How does a small protein grip a surface where oily side chains and exposed backbone lie among charged residues? That is the problem posed by the small ribosomal subunit protein bS6 from Caminibacter mediatlanticus, faced here by a 63-residue helical minibinder. However plausible they seem, all structures and binding effects described are computed, not measured.

Target sequence: MSLRHYETMVIVKPTLTDEEKEAIIDNIKKVISDFKGEVVAVDNIGVRELAYPIEKFERGHYYIIYYKAPAEAVIELERQLRYNEEVLRFMTVKYETKKDIKRWEEMAKNV

Starting binder: GEDEDEEVTLEELWELLPDDPEYSKNTFETLVQAVKVLPPERQKRWLRLAKRNIREYRAELAR

Predicted complex (target, then binder):
């Protein structure tokens, strides 16, 4: 089964320490690696104001993770993100066409 | 191709969401947050790719 190209946006609580945020990112990398995938880049966007409060937080810390993985990795990753109380929201998009994959590669390279 | 670059809106995606409250709430709310934060070109790409993601999830539910 070939690896597919993904972006996952993860929004975490802005009050986390650097170590707690790093642990979240390391766990994401581990899940993807366990399925023989590869995290290619982590776009640490940083703290931003939310469109509306989530769990009374008015801000969140945004990441976009660029990775190549089998689809089963995405299922497990999103399951773990759902149960992590420090994660406010997440979503994954898949890049499928040759044009989209080329753009994915350009974006990941420039992170 | 004009049709391949059709702009996808949050309203369109809202109408596309399946009858799966947990999935749909998380997906839509994350899309709203993404649109607030991302530059316009990335917003458009994310919305277009999200439409495909939702369609695939709906197909999986129908199995």
């Amino acid at each position: 089964m070939s690896l597919r190209h993904y972006e996952t946006m993860v929004i975490v609580k802005p009050t986390l320490t650097d170590e707690e945020k790093e642990a979240i990112i390391d766990n994401i990398k581990k899940v993807i690696s366990d399925f023989k995938g590869e995290v290619v880049a982590v776009d640490n966007i940083g703290v931003r104001e939310l469109a509306y409060p989530i769990e009374k937080f008015e801000r969140g810390h945004y990441y976009i993770i660029y990775y190549k993985a089998p689809a089963e990795a995405v299922i497990e990753l999103e399951r773990q993100l759902r149960y992590n109380e420090e994660v406010l929201r997440f979503m994954t998009v898949k890049y499928e066409t040759k044009k989209d994959i080329k753009r994915w590669e350009e974006m990941a390279k420039n992170v | 191709g004009e049709d391949e670059d059709e702009e996808v809106t949050l309203e369109e995606l809202w109408e596309l969401l399946p009858d799966d409250p947990e999935y749909s709430k998380n997906t839509f709310e994350t899309l709203v947050q993404a649109v607030k934060v991302l530059p316009p070109e990335r917003q458009k790409r994310w919305l277009r790719l999200a439409k495909r993601n939702i369609r695939e999830y709906r197909a999986e539910l129908a199995r």

Would K25R be expected to make the starting design bind worse or better?

Neither, in the prediction. The binder's Lys25, on helix 2, only grazes the target's Arg89. Arginine keeps a positive charge near that positive residue and adds no favorable contact, so the starting design stays.

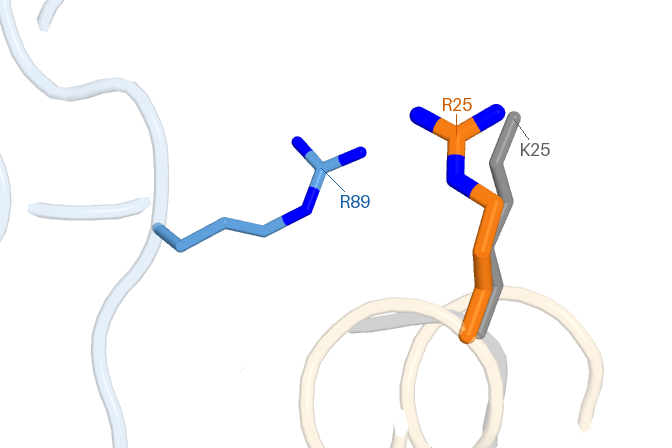
K25R beside target Arg89, with the old side chain gray, the new one orange and the target blue. Here and below, any dashes link polar atoms that lie close in one sampled model; the discussion ignores those that don't recur across predictions.

Does L38I weaken predicted binding?

Yes, and the swap is dropped. Leu38, in the loop between binder helices 2 and 3, rests against target Met9, whereas isoleucine only brushes Met9 and Ile64. Branching closer to the backbone probably fits this spot less well.

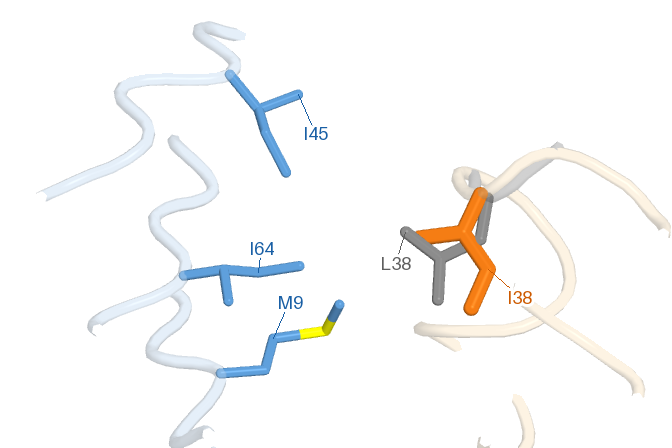
L38I with target Met9, Ile45 and Ile64.

With T30Q, L31R and K36Y, is the binder predicted to become less sticky?

Yes, far less, and the swaps are discarded. On helix 2, the original Thr30 hydrogen-bonds to the backbone of target Phe90, Leu31 touches target Met91, and Lys36 lies along target Glu49, Leu50 and Ala51. The variant cannot be placed reliably. A charge beside oily Met91 may be costly, but no single swap can be blamed.

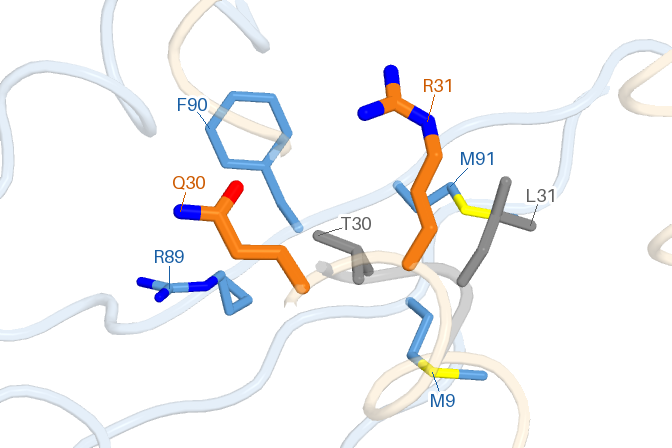
T30Q and L31R with target Met9, Arg89, Phe90 and Met91.

How does the variant with K25R, E29D and T30V stack up against the best design so far?

Its predicted binding is ahead, and all three helix 2 swaps carry forward. Asp29 keeps glutamate's salt bridge to target Arg89 and adds a hydrogen bond to target Tyr52. Val30 gives up threonine's hydrogen bond but reaches target Met9, plausibly suiting this oily patch. K25R changes little alone, so the gain probably comes from one or both of the others.

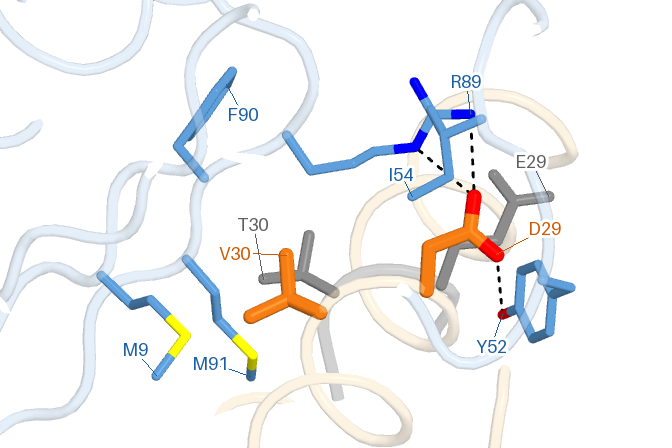
T30V and E29D with target Met9, Tyr52, Arg89 and Met91.

Do L31Y, E41D, R42A and R48M give a better, worse or equivalent binder?

A far worse one is predicted, with no dependable bound structure, so none is kept. On helix 3, the original Glu41, Arg42 and Arg48 form salt bridges with target Arg103, Asp43 and Asp100, respectively. Removing the arginines could hurt, as could crowding target Met91 with tyrosine.

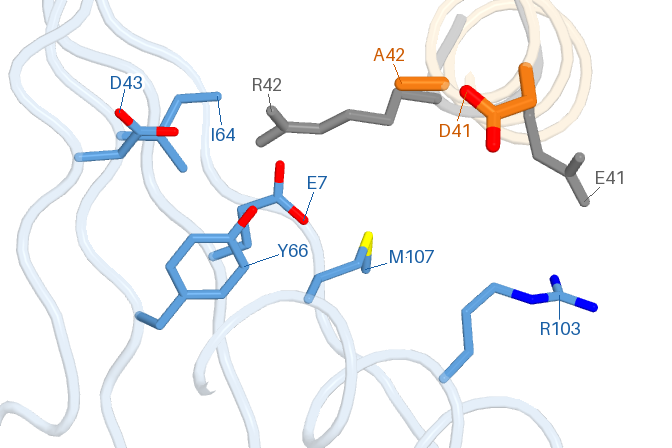
R42A and E41D with target Asp43, Tyr66, Arg103 and Met107.

Hypothetically, would D29K, A50G and R52Q make binding worse or better?

Much worse in the model, and they are left behind. Lys29 puts a positive charge beside target Arg89, where aspartate makes a salt bridge, so repulsion is a likely contributor. On helix 3, Gln52 loses arginine's bridge to target Glu96, while position 50 makes little contact either way.

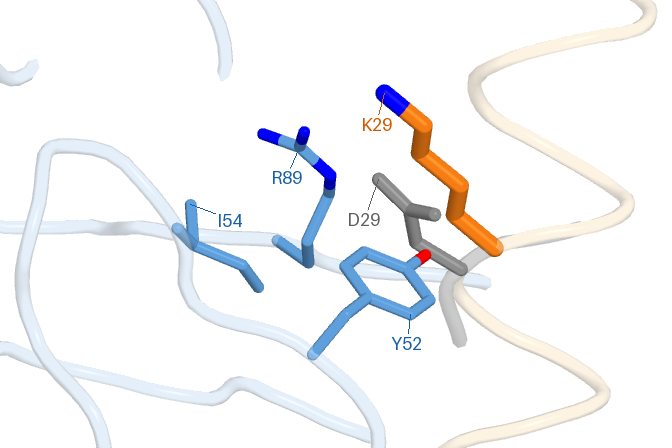
D29K with target Tyr52, Ile54 and Arg89.

Does Q33A make this a weaker binder?

No, a stronger one is predicted, and the swap is kept. Gln33, on helix 2, touches target Ile11, Leu50 and Ile54 and hydrogen-bonds to Tyr62 and the Ala51 backbone. Alanine merely rests against Tyr62. The contacts do not explain the gain, though burying a polar amide may cost more than its bonds repay.

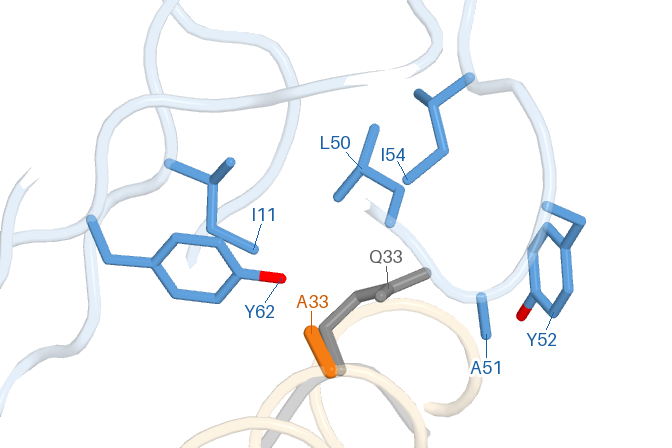
Q33A with target Ile11, Leu50, Ala51, Ile54 and Tyr62.

With T27V, R42G, A50G and N53V, does the binder become less sticky?

No, it is predicted to be stickier, and becomes the best design so far. Val27, on helix 2, keeps threonine's contact with target Met91. Val53, on helix 3, loses a hydrogen bond to the target's Thr92 backbone but touches Val93 as well as Met91. Gly42 gives up links to target Asp43 and Tyr66, and Gly50 loosens contact with Met91. Oilier cover for the target's strand may outweigh these losses, though no swap is isolated.

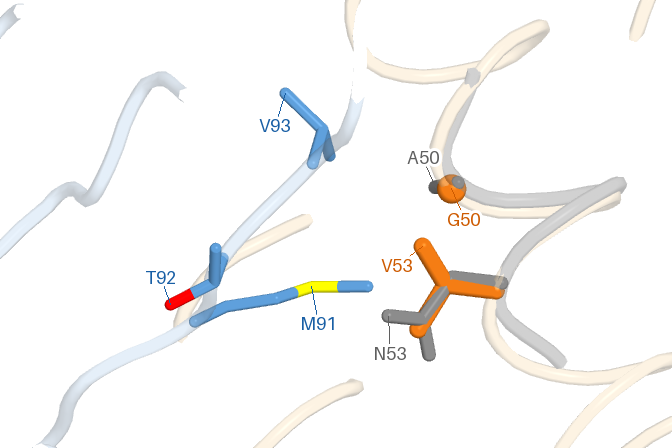
N53V and A50G with target Met91, Thr92 and Val93.

How does the variant with E4Y, A34M and K36P compare with the best design so far?

It falls far behind in predicted binding and is dropped. Tyr4, in the binder's opening loop, loses glutamate's links to target Thr97 and Lys99. On helix 2, Met34 gains packing against target Met9 and Tyr62, but Pro36 abandons the target loop around Leu50. Proline's tendency to disrupt helices makes it a plausible culprit.

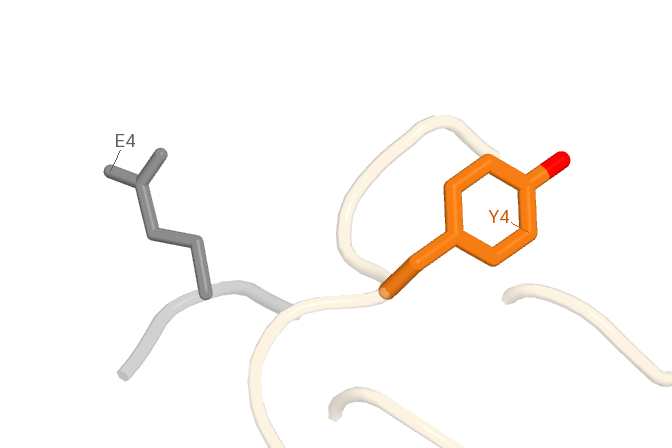
E4Y, with the old binder laid onto the new pose and no target residue near enough to draw.

Is the D29N variant better, worse or equivalent?

Far worse, by prediction, so Asp29 stays. Asparagine is about the same size but neutral. It still touches target Arg89, yet loses both the salt bridge and the hydrogen bond to target Tyr52. Together with the lysine variant, this suggests that negative charge matters here.

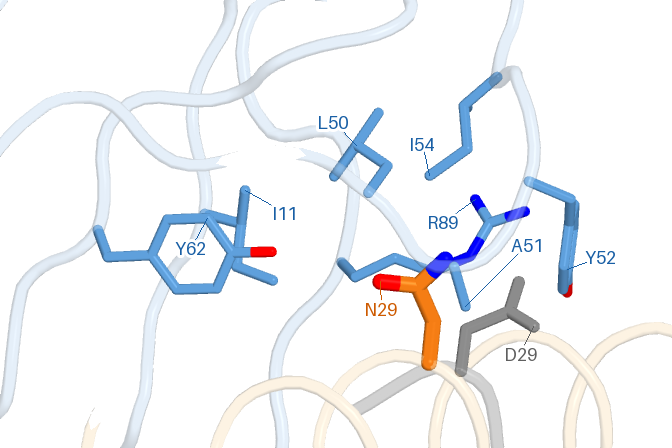
D29N with target Tyr52, Ile54 and Arg89.

Would V27I make modelled binding worse or better?

Neither, and Val27 remains. Both side chains lean against target Met91, so the extra carbon seems to be accommodated without adding much.

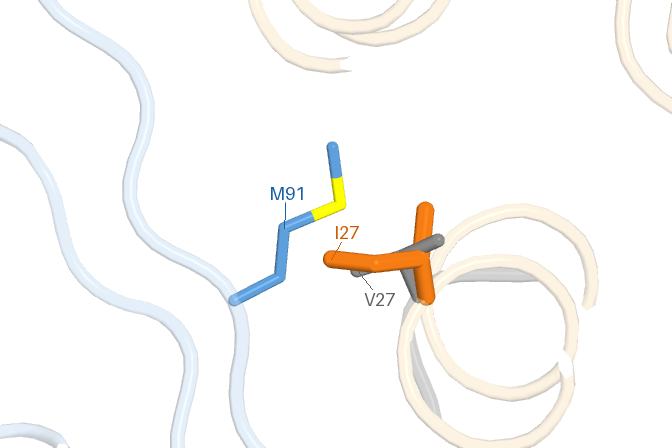
V27I with target Met91.

Does R48K weaken the binder's hold?

No, predicted binding is about unchanged, and Arg48 stays. Lysine loses the salt bridge to target Asp100 but also escapes the like charge of target Arg103. These effects may cancel, or both may be small.

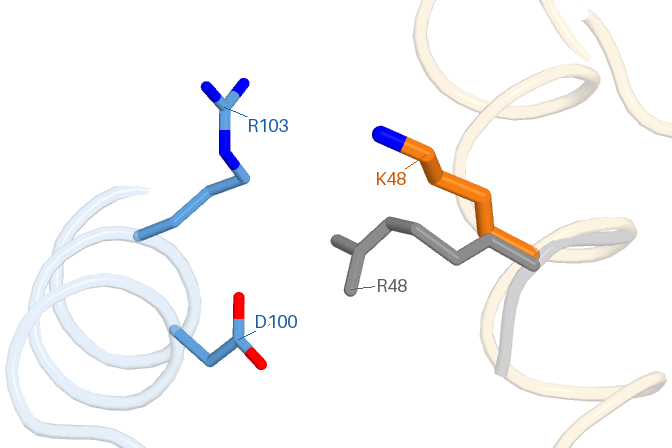
R48K with target Asp100 and Arg103.

Do L31F, L49M, G50N and R52Y make the binder less sticky?

Yes, far less in the prediction, and they are discarded. The original Leu31 and Leu49 cover target Met91, Val93 and Tyr95, Gly50 sits close by, and Arg52 pairs with target Glu96. Bulkier residues might crowd this region, but the variant has no trustworthy placement to show it.

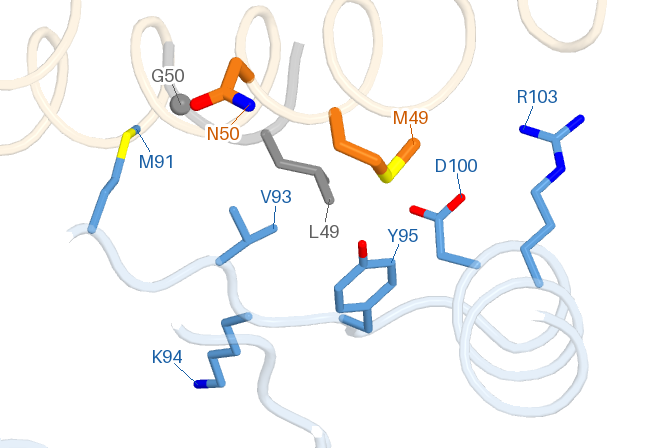
L49M and G50N with target Met91, Val93 and Tyr95.

How does R52K stack up against the best design so far?

Roughly level in computed binding, so Arg52 remains. Lysine preserves the salt bridge to target Glu96, suggesting that either positive side chain serves.

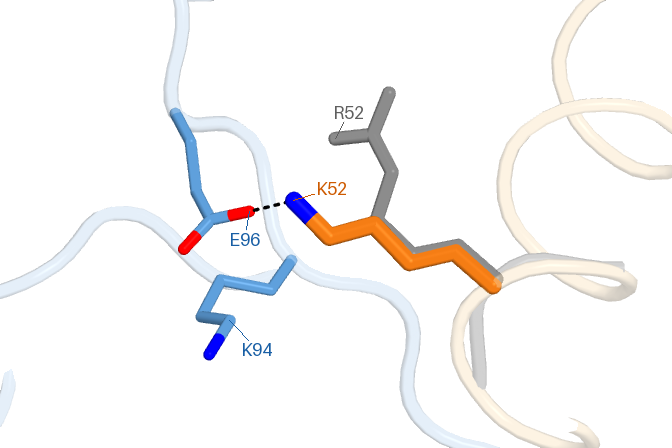
R52K with target Lys94 and Glu96.

Do R25S, L31M and L49N yield a better, worse or equivalent binder?

A worse one is predicted, and none is adopted. Ser25 still only skims target Arg89, and Met31 keeps leucine's contact with target Met91. Asn49, on helix 3, retains target Val93 but loses Tyr95. A polar amide probably suits that patch poorly, although the other swaps may contribute.

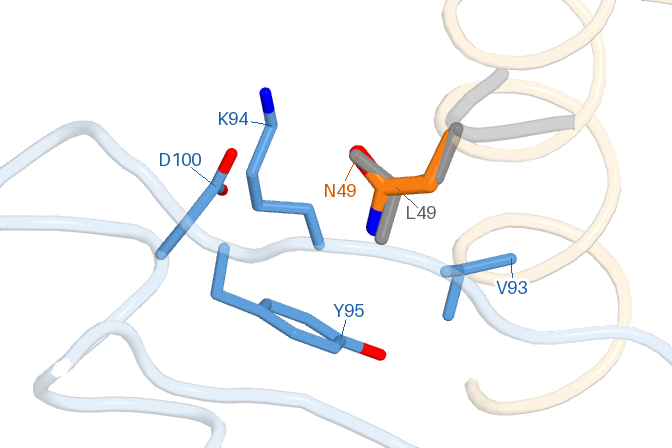
L49N with target Val93, Lys94, Tyr95 and Asp100.

Would E4A, V27T, A34I and E41K be expected to worsen or improve binding?

Neither, so the best design so far stands. Ala4 loses the links to target Thr97 and Lys99, while Ile34 settles against target Met9 and binder Leu38 shifts from Met9 to target Ile64. Thr27 still meets target Met91, and position 41 has no lasting contact before or after. Gains and losses may balance.

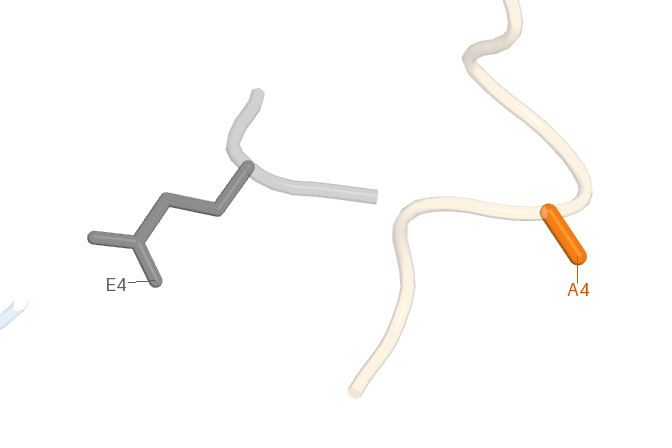
E4A, with the old binder laid onto the new pose and no target residue near enough to draw.

Which design comes out best overall?

The one carrying K25R, T27V, E29D, T30V, Q33A, R42G, A50G and N53V, which is predicted to bind far better than the start.

Its sequence: GEDEDEEVTLEELWELLPDDPEYSRNVFDVLVAAVKVLPPEGQKRWLRLGKRVIREYRAELAR

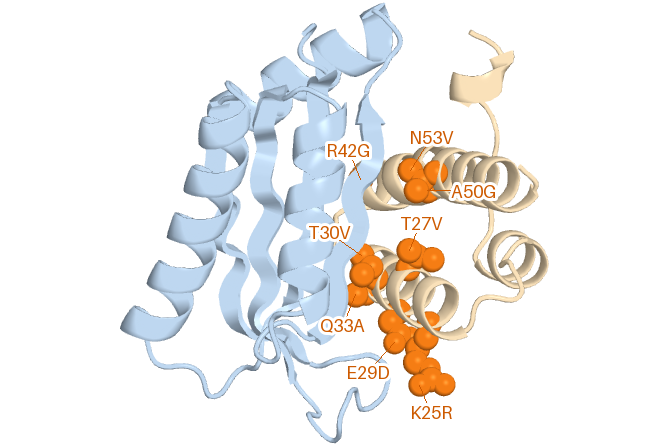
The final complex, with the target pale blue, the binder pale orange and the changed side chains as orange spheres.

What does this target want from a binder?

The predictions favor a hydrophobic center over target Met9, Met91, Val93 and Tyr95, supplied by binder valines at 27, 30 and 53, leucines at 31, 38 and 49, and Trp46, which is never varied. Beside it, they favor an acid at binder position 29, facing target Arg89 and Tyr52, and alanine over glutamine at 33. Salt bridges from binder positions 4, 42 and 48 appear more dispensable, and 52 accepts lysine or arginine.

They disfavor removing or reversing the charge at 29 and putting isoleucine at 38. Less certainly, because these swaps come in groups, they argue against aromatic or charged residues at 31, proline at 36 and asparagine at 49.